# Reshaping a minibinder against a phage terminase small subunit

The starting design was an 86-residue helical minibinder, and its target was a P27 family phage terminase small subunit from an unclassified Pseudarthrobacter. All structures and binding outcomes described here were computed, not measured.

Target sequence: MTKVRAPSGLNARGKAFWALITEGFELDSAELEVLKEACRTLDEIDALKAAADEHGPMVKGSTGQLVVNPALLEVRQARAAFERMVKALALPSEDDEHQTAAERSISEDASKAAQARWGKRASGG

Starting design: DEEEIVRSIKLDVIRAAIKFFITGDLEEFKEDAKKLLKEVKKEVKKLSSEYAEEILDYIKYVFSQVLPEGELMDILNLFLDDDDDQ

Backbone model:
């Protein structure tokens, strides 16, 4: 069986992403650590979006002044971090427009890495 | 080169799901999925039934990680309706 168990503490979004990626790709231990962080980041994004939805775009700061809801700022950063982890795992993404010669090689490596994990020529060694 | 077509379709399918995980935009995903399924229907006609079933099984699995069961079936019914030639 090729399925690895999800880390403890993941919520619905994190569990879904873990299942999706581990079913489609074989990851080594370093890649699994990155995937774990990606899954936790998805759950964090859900929590931050829920907080933003409940409290709105402006909230009271510690002195009573209105400030931008910190959850909105954190959502943007967490999404960027998640996207970076997707790229670090060489997972397919929509970045094909940015291809230069070097980026074309990276995009091909991502496709080849996925194929290599699914259709490896050499047996595991 | 049927294996390459299958892998390309699987990559398109998981790419759509990953985009949803990045954006959180369910309505955009539904539109992406409908467009993808229309393209996949055309490509599947070029493939053996074994490869067509492999693709359908993968789509069901991936989309089940994103969509509630009712919405999943609605989208899959669009794919499975091959009499749509209007």

Binder helix 1 supplied most of the interface. Its Phe21 sat among target Arg13, Ala16, Phe17, Leu20, Leu42 and Phe82, while its Ile14, Ile18 and Ile22 covered neighboring, largely hydrophobic surface. Binder Arg15 and Lys19 faced the target loop from Pro92 to Glu94. From binder helix 3, Tyr61 and Val62 leaned on target Leu20.

Each mutant was built on the best design so far, called the template, and compared with it.

## 1. R15M

For the R15M mutant, predicted binding to the target deteriorated. Binder Arg15 had rested against target Pro92, Ser93 and Glu94 and hydrogen-bonded to the Ser93 backbone. Methionine is long and flexible but lacks the charge and hydrogen-bond donors that probably suited this acidic loop. The mutant could not be placed reliably on the target, so its contacts were unknown. The starting design remained the template.

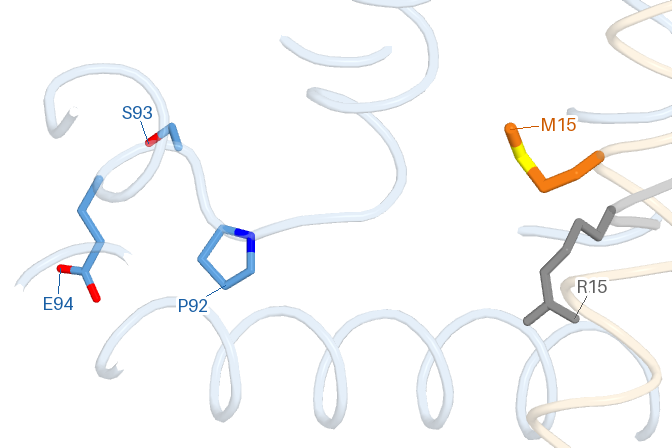
R15M beside target Pro92, Ser93 and Glu94, with the old side chain in gray, the new one in orange and target residues in blue. Here and below, any dashes link polar atoms that lie close in one sampled model; a bond that most other predictions lack is treated as absent in the text.

## 2. G24D/Q65L/E69K

In the modelled complex, G24D/Q65L/E69K was an affinity-enhancing change. Gly24, in a binder loop, had only grazed target Lys49, whereas aspartate formed salt bridges with target Arg13, Lys49 and Arg79. On binder helix 3, Gln65 had skimmed target Ala16, Ala19 and Leu20, and leucine settled onto that nonpolar patch. Binder position 69 made no lasting contact with either side chain.

Charge pairing and hydrophobic burial could both have helped, but their shares could not be separated. The gain came although binder Ile18 left target Val86 and binder Tyr61 lost its hydrogen bond to the target Ala19 backbone. This mutant became the template.

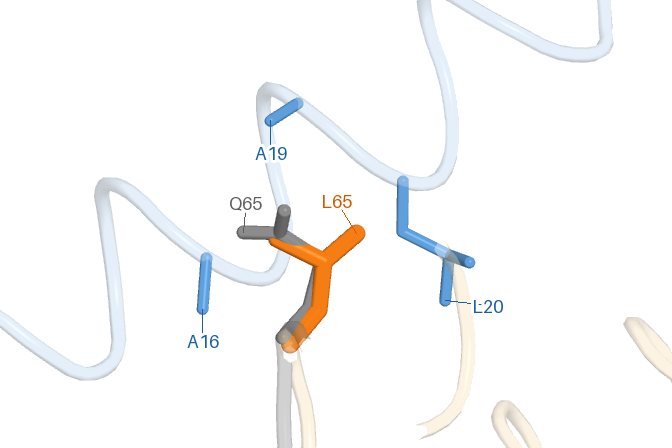
Q65L with target Ala16, Ala19 and Leu20.

## 3. Y61F

Y61F raised the binder's predicted affinity. In the template, binder Tyr61 lay against target Glu23, while phenylalanine also reached target Ala19 and Leu20. With its hydrogen bond already gone, the hydroxyl may have been a liability beside nonpolar surface. The binder also shifted, bringing its Leu11 onto target Trp118, its Lys19 onto target Glu94 and its Arg15 into a salt bridge with target Asp96. The substitution was carried forward.

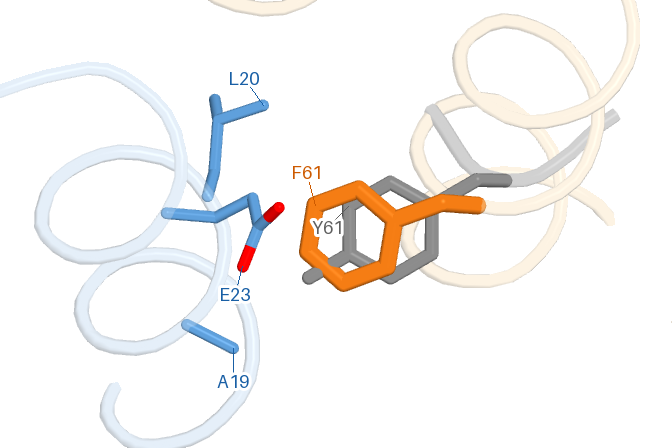
Y61F with target Ala19, Leu20 and Glu23.

## 4. E3T/V6S/F20Y/Y51L

What E3T/V6S/F20Y/Y51L produced was essentially unaltered predicted binding. Binder positions 3 and 51 lost faint contacts with target Ala122, position 6 stayed out of contact, and Tyr20 brushed target Arg13 just as Phe20 had. These sites seemed too peripheral for the substitutions to matter, and new packing of binder Tyr58 against target Trp118 brought no clear benefit. The template was kept.

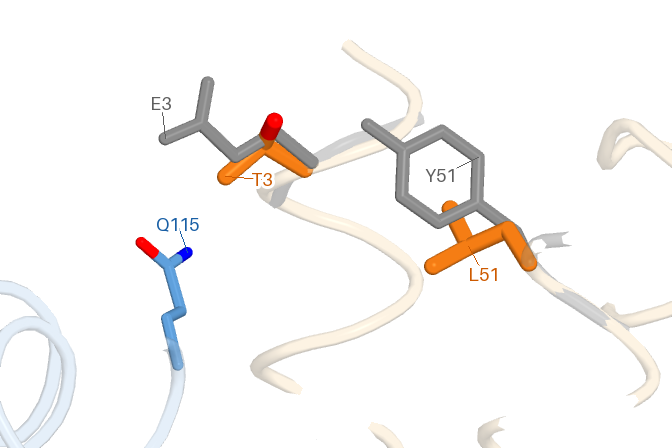
E3T and Y51L with target Gln115, the old binder superimposed on the new pose.

## 5. E28Q

For the E28Q mutant, computed binding persisted about unchanged. Neither side chain at this site on binder helix 2 engaged the target steadily. Some contacts disappeared elsewhere, including the salt bridge from binder Arg15 to target Asp96, which suggested that this bridge was dispensable. The substitution was not retained.

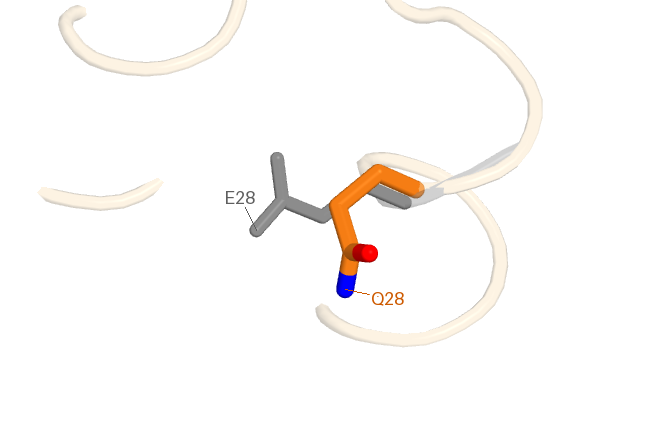
E28Q, with no target residue near enough to be drawn.

## 6. L80V

L80V was predicted to be a roughly affinity-neutral change. Position 80, on binder helix 4, had no stable contact with the target before or after, so shortening its side chain removed nothing from the interface. The template stayed the same.

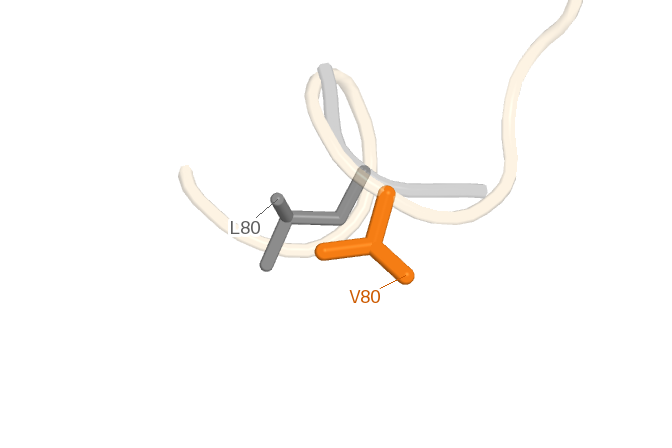
L80V, with no target residue close enough to appear.

## 7. V62Y

V62Y sharply lowered predicted affinity. Val62, on binder helix 3, had fitted against target Leu20. Tyrosine kept that contact and added hydrogen bonds to the backbone of target Leu20 and Gly24, but the binder moved. Its Ile14 lost target Leu20 while its Ile18 gained it, and its Leu11 and Arg15 parted from target Trp118 and Asp96, respectively. The large ring probably did not fit the original arrangement, and new hydrogen bonds need not repay disturbed packing. The mutant was discarded.

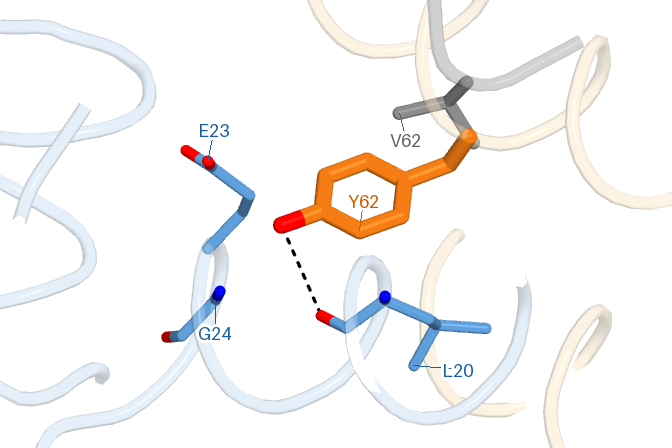
V62Y with target Leu20, Glu23 and Gly24.

## 8. K19H

The result of K19H was much the same modelled binding. Lys19, on binder helix 1, had rested against target Glu94, and histidine preserved that contact while adding a hydrogen bond. The backbone of binder Ile22 gained a hydrogen bond to target Arg79, but binder Leu11 and Ile18 lost their packing with target Pro92 and Leu91. Gains and losses may have cancelled, and the template kept its lysine.

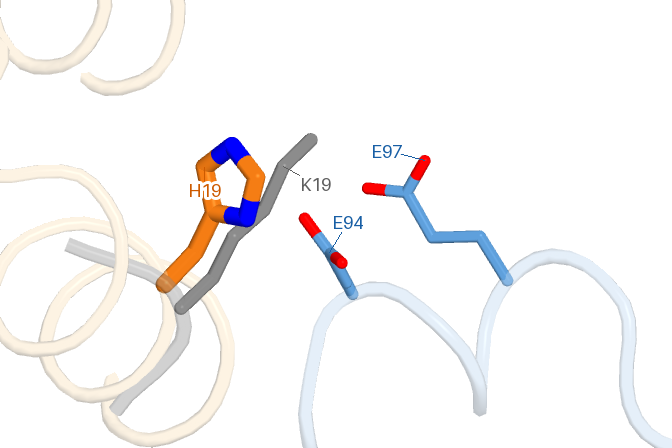
K19H with target Glu94 and Glu97.

## 9. E3R/V6H/V62P

For E3R/V6H/V62P, predicted binding deteriorated severely. Binder Arg3 and His6 made no persistent target contact. Binder Pro62 still touched target Leu20, but its neighbor Phe61 no longer did, and binder Arg15 and Lys19 lost their respective salt bridge and packing with the acidic loop. Proline lacks the amide hydrogen that a helix relies on, so distortion of helix 3 was a plausible cause, although V62P was not tested alone. None of these substitutions was kept.

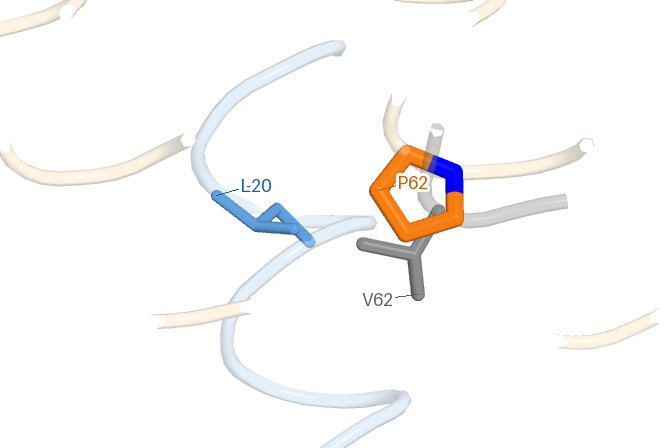
V62P with target Leu20.

## 10. L11Y/K19T/I22A/D24H

In the computed complex, L11Y/K19T/I22A/D24H was an affinity-reducing change. Binder His24 offered a hydrogen bond to target Arg13 in place of aspartate's salt bridges across the basic cluster. Binder Ala22 kept target Phe82 but fell short of Glu83, binder Tyr11 kept target Pro92 but lost Trp118, and binder Thr19 still met target Glu94. The lost charge and reduced packing were both likely contributors, though neither was isolated. The template was unchanged.

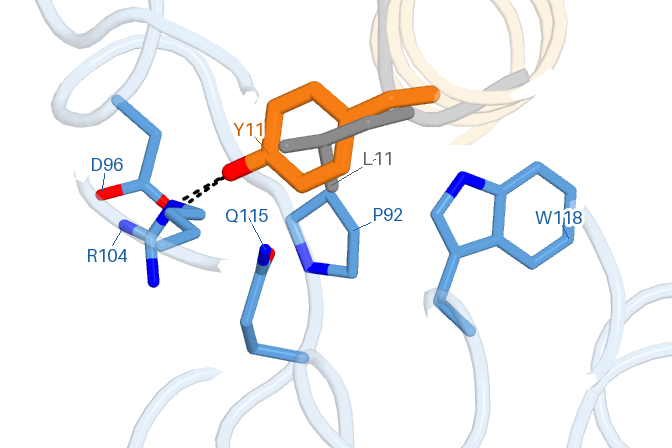
L11Y with target Pro92, Asp96, Arg104, Gln115 and Trp118.

## 11. D24E

D24E kept predicted affinity about where it was. Glutamate in the binder loop preserved the salt bridges to target Arg13, Lys49 and Arg79 and also lay along Arg13. Elsewhere, binder Lys10 left target Trp118, and the bridge from binder Arg15 to target Asp96 opened. The long, flexible side chains of the basic cluster apparently accommodated either acid. Aspartate stayed in the template.

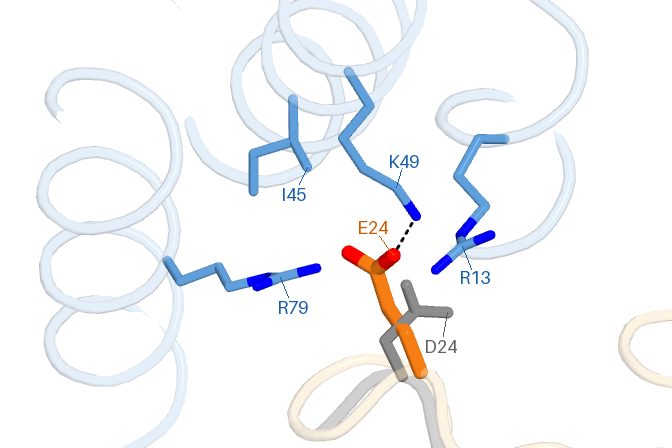
D24E with target Arg13, Ile45, Lys49 and Arg79.

## 12. E3L/R15A/F20E/F21L

What E3L/R15A/F20E/F21L produced was far weaker predicted binding. Binder Ala15 gave up arginine's hold on target Pro92, Ser93 and Asp96. Binder Leu21 remained in the pocket that phenylalanine had filled but no longer reached target Ala16 or Leu20, while binder positions 3 and 20 lost only glancing contacts. The pose changed, and binder Asp24 lost its bridge to target Arg13. Weakening two anchors of helix 1 together probably explained the large drop. The mutant was set aside.

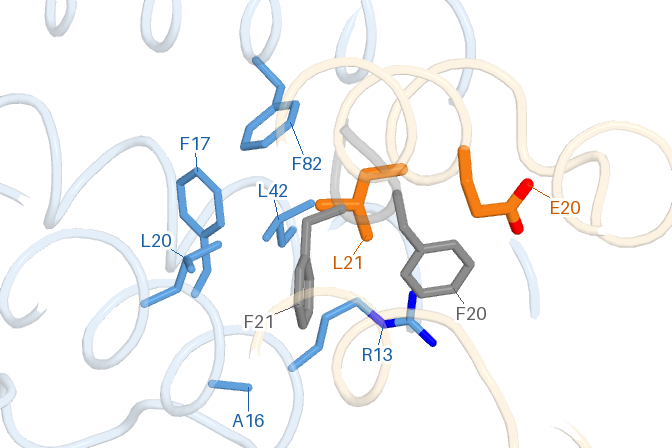
F21L and F20E with target Arg13, Ala16, Phe17, Leu20, Leu42 and Phe82.

## 13. D12K/R15K/K60G

For D12K/R15K/K60G, binding was expected to remain about the same. Binder Lys15 lay against target Pro92 and Glu94 without bridging to Asp96, binder Leu11 left target Trp118, and binder positions 12 and 60 had no steady partners. Set beside R15M, this suggested that a long, positively charged side chain at position 15 mattered more than any particular salt bridge, though the accompanying substitutions blurred the comparison. The template was retained.

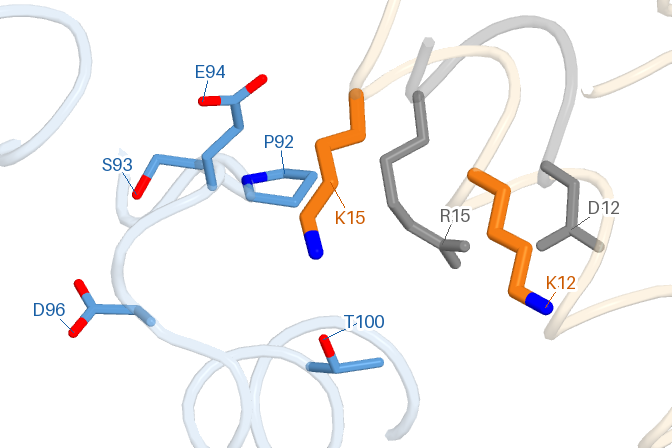
R15K and D12K with target Pro92, Ser93, Glu94, Asp96 and Thr100.

## 14. R15L/D24N/Y51R/L65V

R15L/D24N/Y51R/L65V was predicted to be a strongly affinity-reducing change. No trustworthy pose emerged, so only the old contacts offered clues. Binder Leu15 removed the positive charge facing target Asp96, and binder Asn24 removed the negative charge facing the basic cluster. Binder Val65 shortened the side chain that had covered target Ala16, Ala19 and Leu20, whereas binder Tyr51 had hardly met the target. Several of these losses may have added up, and the mutant was dropped.

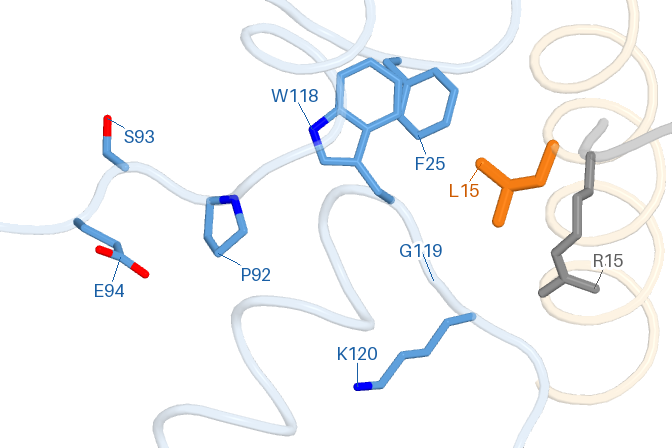
R15L with target Phe25, Pro92, Ser93, Glu94 and Trp118.

## 15. E3R/L11A/F21L/I22T

E3R/L11A/F21L/I22T greatly lowered computed affinity. Binder Leu21 touched target Arg13 and Phe17, with a backbone hydrogen bond to the former, but lost target Ala16, Leu20, Leu42 and Phe82. Binder Thr22 traded target Glu83 for Arg79, binder Ala11 lost target Trp118, and binder Arg3 found no partner. The binder slid, and its Asp24 no longer bridged to target Arg79. As in mutant 12, an underfilled pocket was a reasonable suspect, but F21L again came with other substitutions. The template stood.

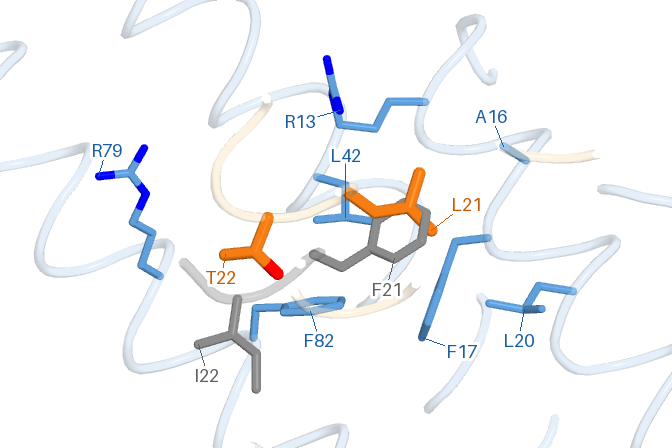
F21L and I22T with target Arg13, Ala16, Phe17, Leu20, Leu42, Arg79 and Phe82.

## 16. I18L

I18L led to weaker modelled binding. Ile18, on binder helix 1, had nestled against target Ile21, Leu91 and Pro92. Leucine kept the loop contacts but exchanged target Ile21 for Phe17, and binder Arg15 lost its bridge to target Asp96. Because neutral mutants had also lost that bridge, shape was the likelier cause: leucine matches isoleucine in size but branches farther from the backbone. Isoleucine was kept.

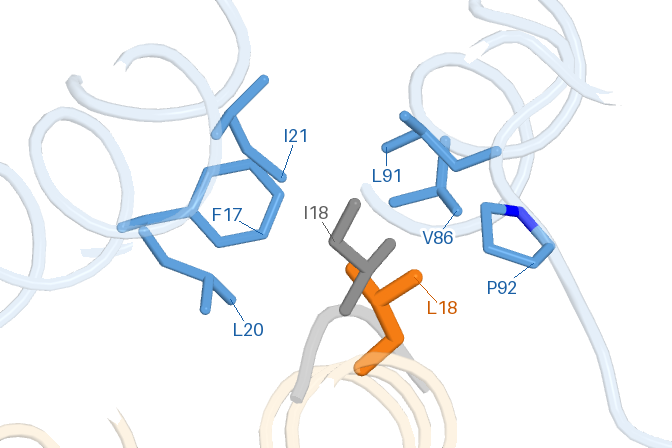
I18L with target Phe17, Leu20, Ile21, Val86, Leu91 and Pro92.

## 17. S8R/K60G/L76M/N77G

For S8R/K60G/L76M/N77G, predicted binding improved. None of these binder positions had been in steady contact with the target, and afterward only Gly60 lightly brushed target Trp118. The binder repositioned, with its Leu11 leaving target Trp118 and its Ile18 leaving target Leu91. These contacts did not explain the gain, and no single substitution could be credited. The mutant became the template.

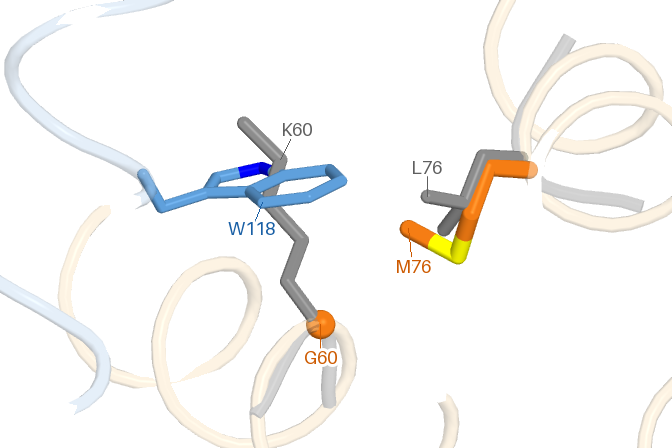
K60G and L76M with target Trp118, the old binder superimposed on the new pose.

## The final design and what the target favors

Mutant 17 was the best design overall, carrying S8R/G24D/K60G/Y61F/Q65L/E69K/L76M/N77G. It was predicted to bind far better than the starting design, and its interface was modelled with confidence.

Final design: DEEEIVRRIKLDVIRAAIKFFITDDLEEFKEDAKKLLKEVKKEVKKLSSEYAEEILDYIGFVFSLVLPKGELMDIMGLFLDDDDDQ

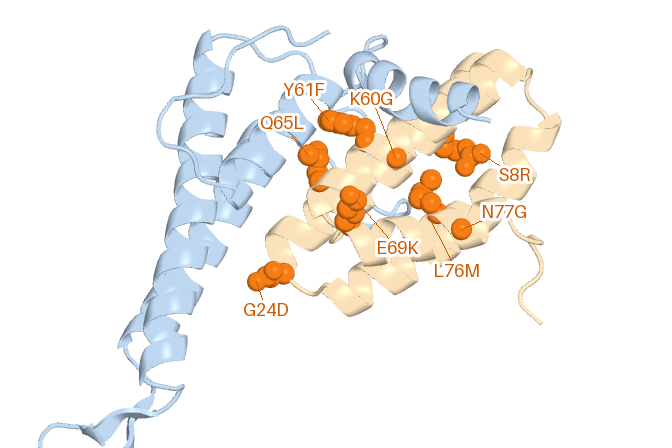
The final complex, with the target in pale blue, the binder in pale orange and side chains that differ from the start as orange spheres.

The predictions favored a hydrophobic center with complementary charges on either side. On binder helix 1, that meant aromatic Phe21 in the pocket lined by target Phe17, Leu42 and Phe82, supported by isoleucines at positions 14, 18 and 22. On binder helix 3, it meant nonpolar Phe61, compact Val62 and Leu65 gathered around target Leu20. In the final pose, binder Asp57 also met target Gln115 and Trp118, and binder Tyr58 met target Ile106 and Ala110, though neither position was varied.

For the charges, the models favored aspartate or glutamate at binder position 24, facing target Arg13, Lys49 and Arg79, and arginine, or probably lysine, at binder position 15, facing the acidic loop. They disfavored methionine at binder position 15, leucine at 18 and bulky tyrosine at 62. With less certainty, since the evidence came from combined substitutions, they also argued against proline at 62, smaller side chains at 21 and 22, and loss of the negative charge at 24.